# Swaps in an antibody Fv against a Potamoivirus chaperonin

Target, chaperonin from Potamoivirus (possibly a single domain): MLTEQSVIDQITVLEDGQIQVRRANKVLRDGVVIAKEYHRHVVFPGADLSKEDARVQLVGQVLHTPEVVAVYEVAMAPVEKTK

Starting Fv, numbered sequentially along each chain: VH: EVQLEESGPELVKPGASVKISCKASGYDLTEYFSNWLRQKPGQGLEWIGWVYRGVIYINEKFKDKATLTADTSSSIVYMHLSSLTSDDNAVYFCTRHPAGDGIEYWGEGTLLTVSS VL: DILMTQTPLSLPVSLGDQASISCRSSQSLLFSNGINYLEWYLQKPGQSPTLLIYKASNRASGVPDRFSGSGSGTDFTLKISRVEAEDLGVYYCFQDESLPNTFGAGTKLEVK

The predicted pose of the binder on its target:
Amino acid sequence: MLTEQSVIDQITVLEDGQIQVRRANKVLRDGVVIAKEYHRHVVFPGADLSKEDARVQLVGQVLHTPEVVAVYEVAMAPVEKTK
Amino acid sequence: EVQLEESGPELVKPGASVKISCKASGYDLTEYFSNWLRQKPGQGLEWIGWVYRGVIYINEKFKDKATLTADTSSSIVYMHLSSLTSDDNAVYFCTRHPAGDGIEYWGEGTLLTVSS
Amino acid sequence: DILMTQTPLSLPVSLGDQASISCRSSQSLLFSNGINYLEWYLQKPGQSPTLLIYKASNRASGVPDRFSGSGSGTDFTLKISRVEAEDLGVYYCFQDESLPNTFGAGTKLEVK
């Protein structure tokens, strides 16, 4: 009997606050995993969390503070001359 | 253990510039926000800006007055103030805090006096 | 810029009284993660400011439980259940929700 599962099996936070999310898509025969594929996406500081997995939401709610979002956004701005 | 040592009091003439330093010890400068704030005599607190891992933000009010830099190898944060007038008379604080939390560590302040 | 309005600006009390200080912001301090980025600071005479409350209601390390913060959105309150002599000074609210970060004008807590 073949069944399918899809689960978030890895959540990784990068130095700049990006959250890398890995989904494992599994095929099972009689409860034993026989095939597995990975899909990855990134949640940036300031991104909408409302449609993410509950654990991804918790990580983002704690780590994507206004200051982390602000640093990320300032780093993306055009460089001005400084001396 | 954690210490923020600001440079000493400054007495300067109008039109001059000054560079105030803040020596950070007991922690890794790159892991925390370093802020600068000021307080004019008998007045409230004003936020000037921060430095975090090479990213700098200056309050628009101070964009033509203050320039922030950091030297991570020596663990010193600097604020350069230009075109000084008596309106710049204040105590200038350096501070640090982790992202998302409040400012728990404050320097003793640097008194700046611009003589007329 | 978010304007922070504190009331009252001066609060004379007798020691042992309850004190209550209001801070109102011109825009919501409730960030998209469900947290209010509002802080309270005390500056005692001749000293640097010290952190009392962060995220509207969390006491900083070493702050006595007679201090409590409450509120959400645009209206926040700091309460001191029983004022002690060491609590005298100027109280500032501060928002860290958006740049530039801004302070209220301060509330001076003093003995009648």

All structures and binding effects here are model predictions, not experimental findings.

## The third CDR loops

Trial 1 combined heavy Gly100Thr + light Asp96Tyr + light Leu99Glu. The Gly100 backbone had hydrogen-bonded to target Glu67, Asp96 had pressed against that same acid, and Leu99 had rested on target Ala70. The predicted call was sharply reduced binding, and the starting design remained the parent sequence. No reliable pose emerged. Losing the glycine or putting a charge beside a nonpolar patch could have hurt, but the swaps could not be separated.

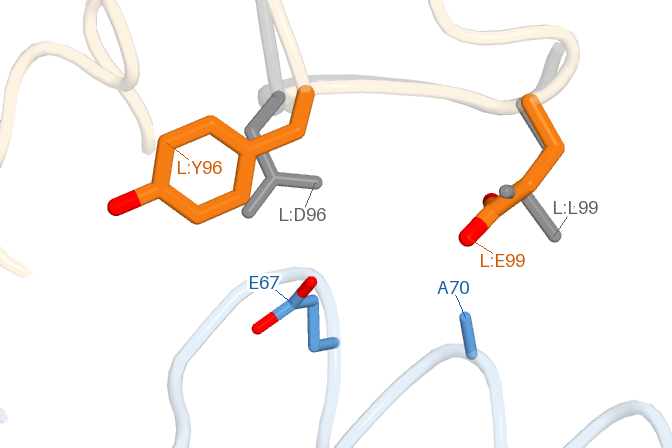
Light Asp96Tyr + Leu99Glu overlaid on the earlier pose near target Glu67 and Ala70, with old side chains gray, new ones orange and target residues blue. Throughout, dashed lines are the polar contacts of just the one model drawn; the text goes by what most predictions agree on, which may be fewer bonds.

Trial 2 paired heavy Ala99His + light Asp96Thr. Ala99 had only grazed target Thr65, Glu67 and Val68, while Asp96 held its negative charge close to Glu67. The variant was predicted to enhance affinity and became the parent sequence. His99 packed against target Leu63, Thr65 and Val68 and hydrogen-bonded to Thr65, and Thr96 just brushed Pro66 and Glu67. A better-filled surface and relief of charge repulsion may both have helped, although heavy Arg53 lost its salt bridge to target Glu15.

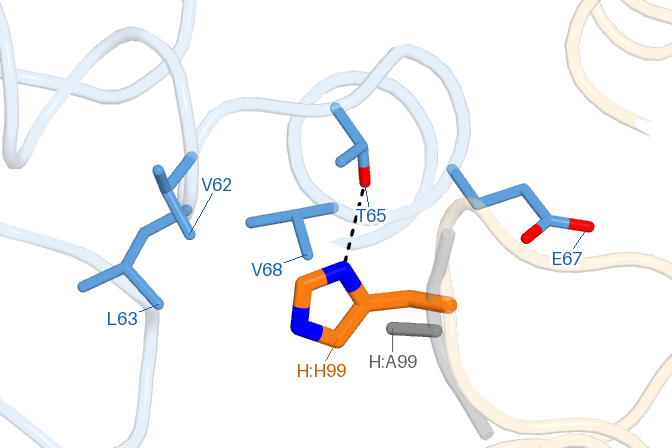
Heavy Ala99His with target Val62, Leu63, Thr65, Glu67 and Val68.

Trial 3 made light Leu99Tyr, where the leucine had lain against target Ala70. This was favorable for predicted binding and was carried forward. Tyrosine kept that contact, while heavy Tyr57 also reached Ala70 and light Asn33 hydrogen-bonded to the backbone of target His64. Heavy Arg53 and Val55 gave up some contacts. The larger ring may have settled the Fv differently on the helix.

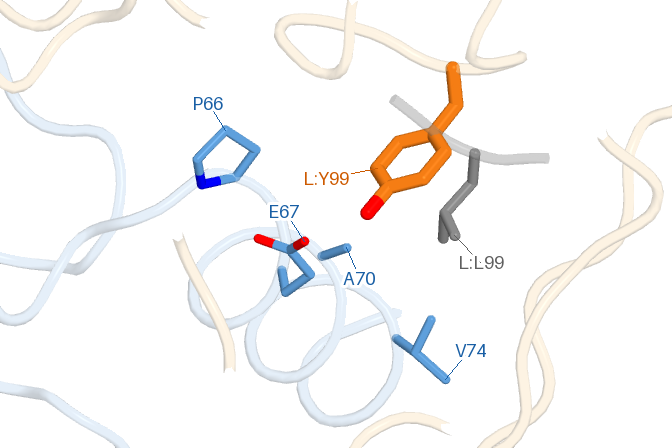
Light Leu99Tyr with target Pro66, Glu67, Ala70 and Val74.

Trial 4 combined heavy His99Tyr + heavy Gly100Ser + light Tyr99Gly. His99 had contacted target Leu63, Thr65, Glu67 and Val68, Gly100 had bonded to Glu67, and Tyr99 had covered Ala70. Edited this way, the Fv was expected to bind far less strongly, so the parent sequence stood. The model found no convincing pose, perhaps because several supports were disturbed together.

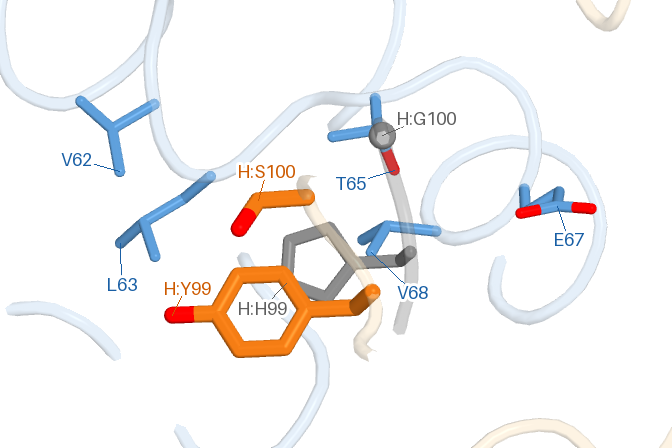
Heavy His99Tyr + Gly100Ser with target Val62, Leu63, Thr65, Glu67 and Val68.

## The rim and the third loops

Trial 5 paired heavy Tyr52Phe + light Ser32Thr. Tyr52 had packed against target Val71, and Ser32 had skimmed target Gly46 and Leu49. In the model this sequence bound about as tightly as before, and it was not kept. Phe52 only grazed Val71 and Thr32 only Gly46, suggesting that these rim positions tolerated conservative changes.

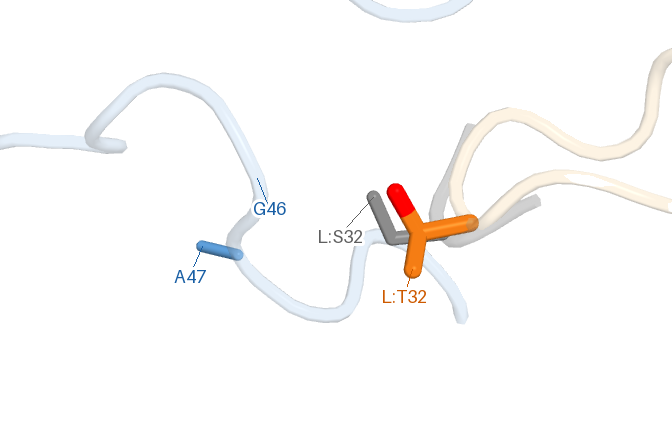
Light Ser32Thr with target Gly46 and Ala47.

Trial 6 combined heavy His99Ser + light Thr96Asp + light Tyr99Phe. His99 had sat among target Leu63, Thr65, Glu67 and Val68, Thr96 had brushed Pro66, and Tyr99 had rested on Ala70. The prediction was a much worse binder, which was set aside. The Fv took a different pose, with Ser99 on target Leu2 and Arg29, Asp96 salt-bridged to Arg29, and Phe99 on Ile34. Removing the histidine while restoring an acid near Glu67 may have made the original site unattractive.

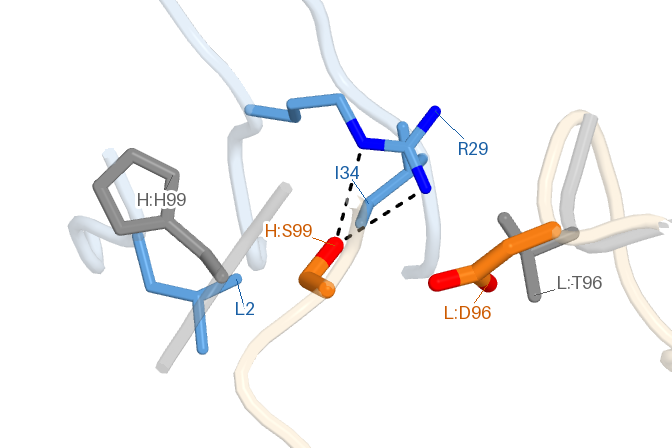
Heavy His99Ser + light Thr96Asp with target Leu2, Arg29 and Ile34, the old binder overlaid on the new pose.

Trial 7 looked at light Glu97Thr, whose glutamate had made only glancing contact with target Pro66. The predicted call was essentially no effect, and the parent sequence stayed. Threonine touched Pro66 just as lightly, so the charge seemed dispensable.

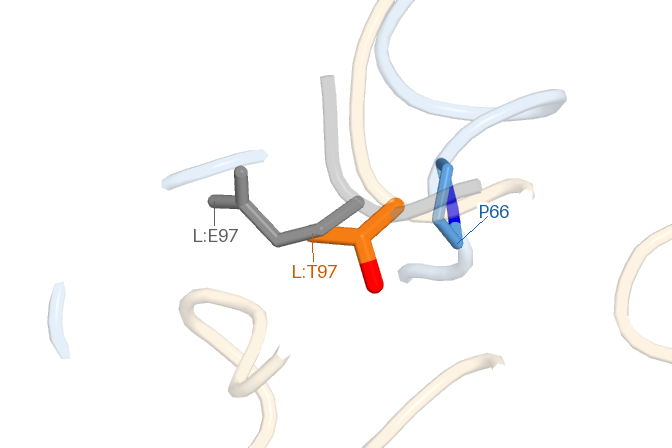
Light Glu97Thr with target Pro66.

## Around target Thr65, Pro66 and Glu67

Trial 8 combined heavy Tyr52Ser + heavy His97Gly + light Phe31Ile. These rings had packed, respectively, on target Val71, on Glu67, and across Thr65, Pro66 and Val69. The variant was predicted to lower affinity greatly and was dropped. It had no dependable pose, plausibly because so much ring surface was removed at once.

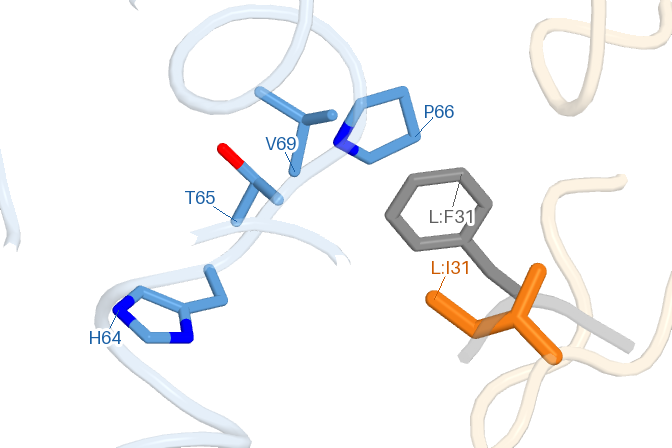
Light Phe31Ile overlaid on the earlier pose near target His64, Thr65, Pro66 and Val69.

Trial 9 made heavy His97Tyr alone, at the histidine lying against target Glu67. This was strongly unfavorable for predicted binding and was not retained. With no trustworthy pose to inspect, I could only infer that tyrosine was too long for the site or a poorer partner for the carboxylate.

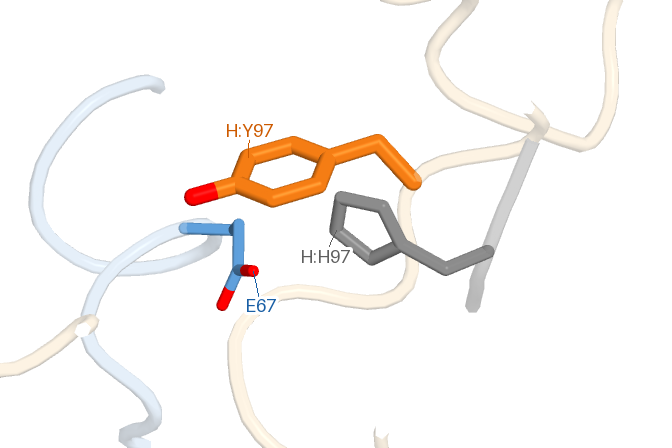
Heavy His97Tyr overlaid on the earlier pose near target Glu67.

Trial 10 made heavy His99Leu, replacing the ring that packed on target Leu63, Glu67 and Val68 and hydrogen-bonded to Thr65. With this swap the Fv was expected to bind less strongly, and histidine stayed. Leucine retained only the Val68 packing, and neighboring heavy Gly100 lost its bond to Glu67. Hydrophobic bulk apparently could not replace a ring that both packed and hydrogen-bonded.

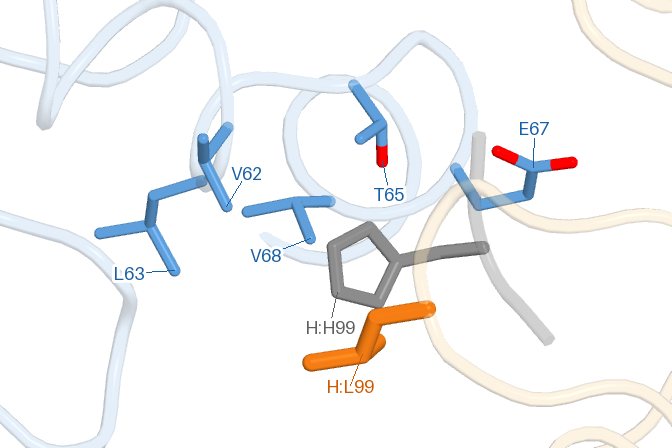
Heavy His99Leu with target Val62, Leu63, Thr65, Glu67 and Val68.

Trial 11 combined heavy Pro98His + light Ser32Thr + light Asn101Arg. Neither Pro98 nor Asn101 had held a steady target contact, and Ser32 had skimmed target Gly46 and Leu49. This sequence bound more tightly in the model and became the parent sequence. Arg101 packed against target Glu67 and formed a salt bridge with it, His98 grazed Glu67, and Thr32 brushed Gly46, Ala47 and Leu49. The new charge pair was an appealing explanation, though no variant isolated it.

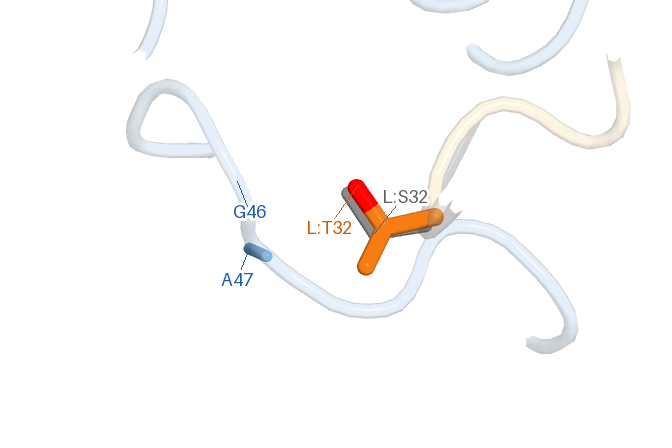
Light Ser32Thr with target Gly46 and Ala47.

Trial 12 made heavy His97Glu, where histidine had packed on and hydrogen-bonded to target Glu67. The prediction was a worse binder, and it went no further. The new carboxylate sat near that of Glu67, probably trading a hydrogen bond for repulsion.

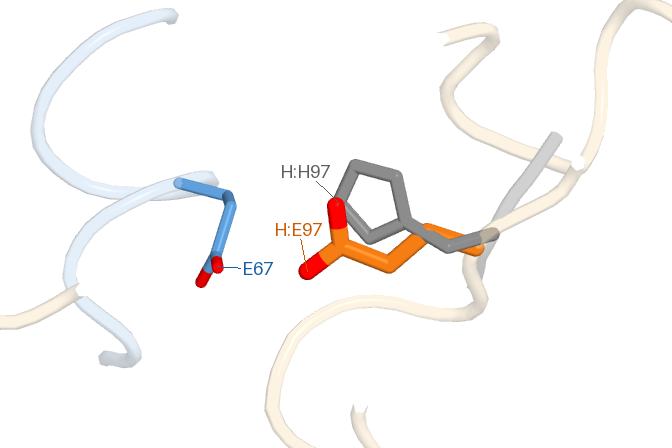
Heavy His97Glu with target Glu67.

Trial 13 looked at heavy Gly100Ala, at the backbone hydrogen bond to target Glu67. The predicted call was reduced binding, so glycine stayed. Alanine lost that bond and merely grazed target Thr65, while heavy His99 came off Glu67 and heavy Trp50 off Ala70. Heavy Arg53 regained its salt bridge to target Glu15, evidently without compensating. Even a methyl group seemed to disturb this loop, consistent with the earlier multiple swaps that put threonine or serine here.

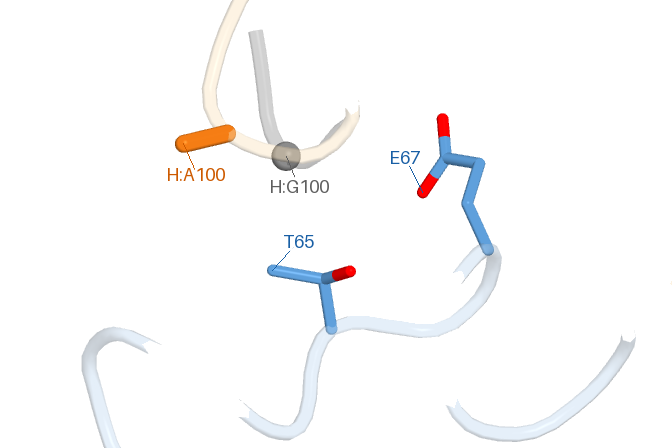
Heavy Gly100Ala with target Thr65 and Glu67.

## The light chain over target Pro66

Trial 14 made light Glu97Tyr, again at the glutamate skimming target Pro66. The variant was predicted to lower affinity and was discarded. Tyrosine made no firmer contact, and light Asn33 stopped packing on target His64. Since threonine had been tolerated, bulk might have mattered, but the contacts did not really explain the result.

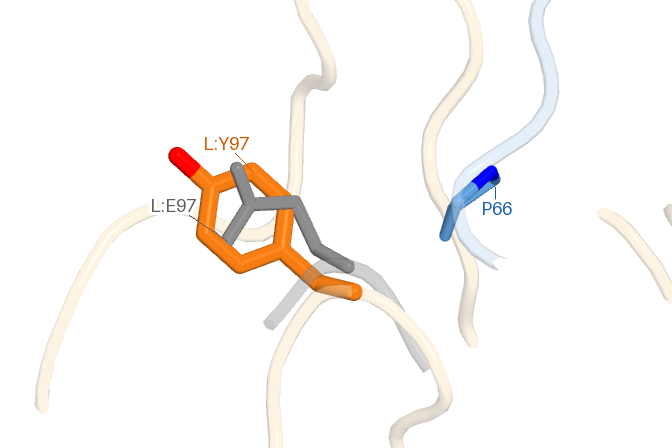
Light Glu97Tyr with target Pro66.

Trial 15 made light Tyr37Leu, replacing a ring that lay against target Pro66. This was highly unfavorable for predicted binding, and tyrosine stayed. No credible pose remained. Aromatic faces pack well against proline, and the shorter, branched leucine presumably could not supply that surface.

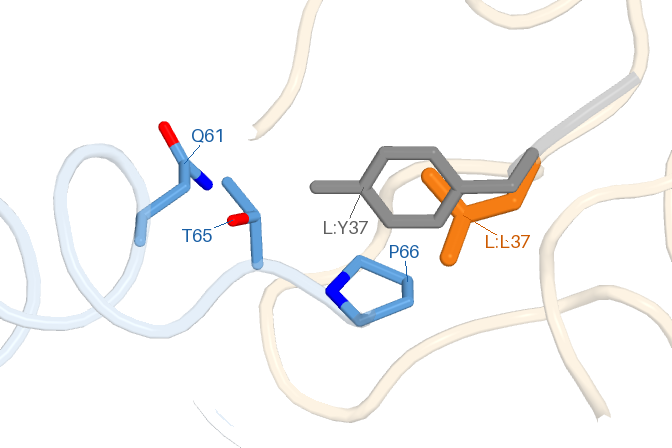
Light Tyr37Leu overlaid on the earlier pose near target Gln61, Thr65 and Pro66.

Trial 16 made light Phe31Met, where phenylalanine had spanned target Thr65, Pro66 and Val69. So edited, the Fv was expected to bind less strongly, and the swap was not adopted. Methionine reached the same residues, but light Asn33 lost its packing on target His64. A rigid ring may have braced this loop better than a flexible chain.

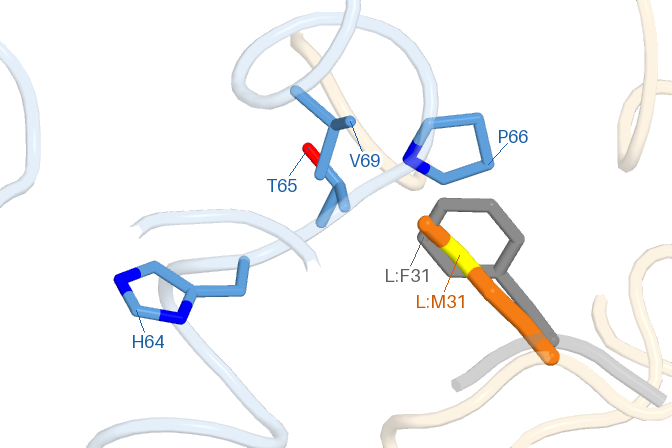
Light Phe31Met with target His64, Thr65, Pro66 and Val69.

## The contacts with target Val71 and Pro66

Trial 17 paired heavy Tyr52Arg + light Glu97Asp. Tyr52 had packed on target Val71, and Glu97 had brushed Pro66. This sequence bound far more loosely in the model, leaving the parent sequence unchanged. There was no well-defined pose. A charge against nonpolar Val71 seemed the likelier cause, but neither swap was tried alone.

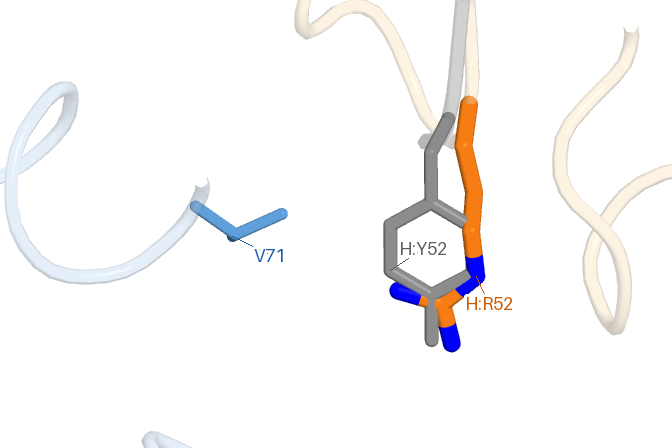
Heavy Tyr52Arg overlaid on the earlier pose near target Val71.

## What the target wants from a binder

The best design was that of trial 11, carrying heavy Pro98His + Ala99His and light Ser32Thr + Asp96Thr + Leu99Tyr + Asn101Arg. It was predicted to bind far better than the start, with moderate confidence in the modelled interface.

Final Fv: VH: EVQLEESGPELVKPGASVKISCKASGYDLTEYFSNWLRQKPGQGLEWIGWVYRGVIYINEKFKDKATLTADTSSSIVYMHLSSLTSDDNAVYFCTRHHHGDGIEYWGEGTLLTVSS VL: DILMTQTPLSLPVSLGDQASISCRSSQSLLFTNGINYLEWYLQKPGQSPTLLIYKASNRASGVPDRFSGSGSGTDFTLKISRVEAEDLGVYYCFQTESYPRTFGAGTKLEVK

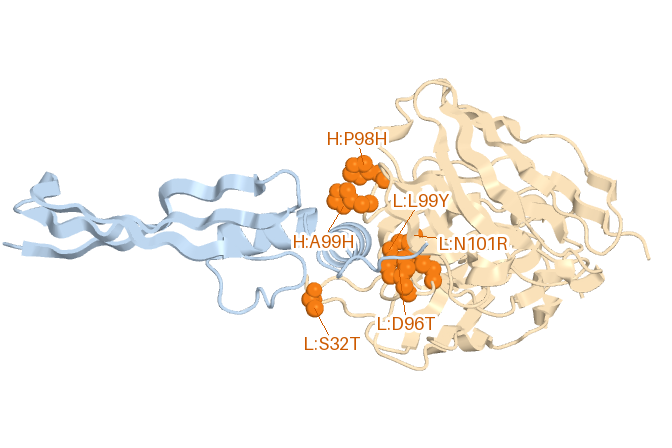
The final complex, with the target pale blue, the binder pale orange and side chains that differ from the start as orange spheres.

The predictions favored surrounding target Glu67 with hydrogen-bond donors and positive charge: histidine at heavy 97, the backbone of glycine at heavy 100, and arginine at light 101. Heavy 99 did best as histidine, which packed around target Leu63 and Val68 while bonding to Thr65. Light 96 fared well as a small, neutral threonine, though its contribution, like that of light Arg101, was never isolated.

Around that polar center, the predictions favored aromatic rings on small, largely nonpolar target residues. Light Phe31 and Tyr37 covered Pro66, and light Tyr99 lay on Ala70. Heavy Phe33, Trp50, Tyr52 and Tyr57 lined the helix through Ala70, Val71 and Val74, although only Tyr52 among them was varied. Light Asn33, also untested, held the target backbone at Gln61 and His64.

The models argued against acids near target Glu67, any side chain at heavy 100, tyrosine at heavy 97 or light 97, and aliphatic replacements for the rings over target Pro66.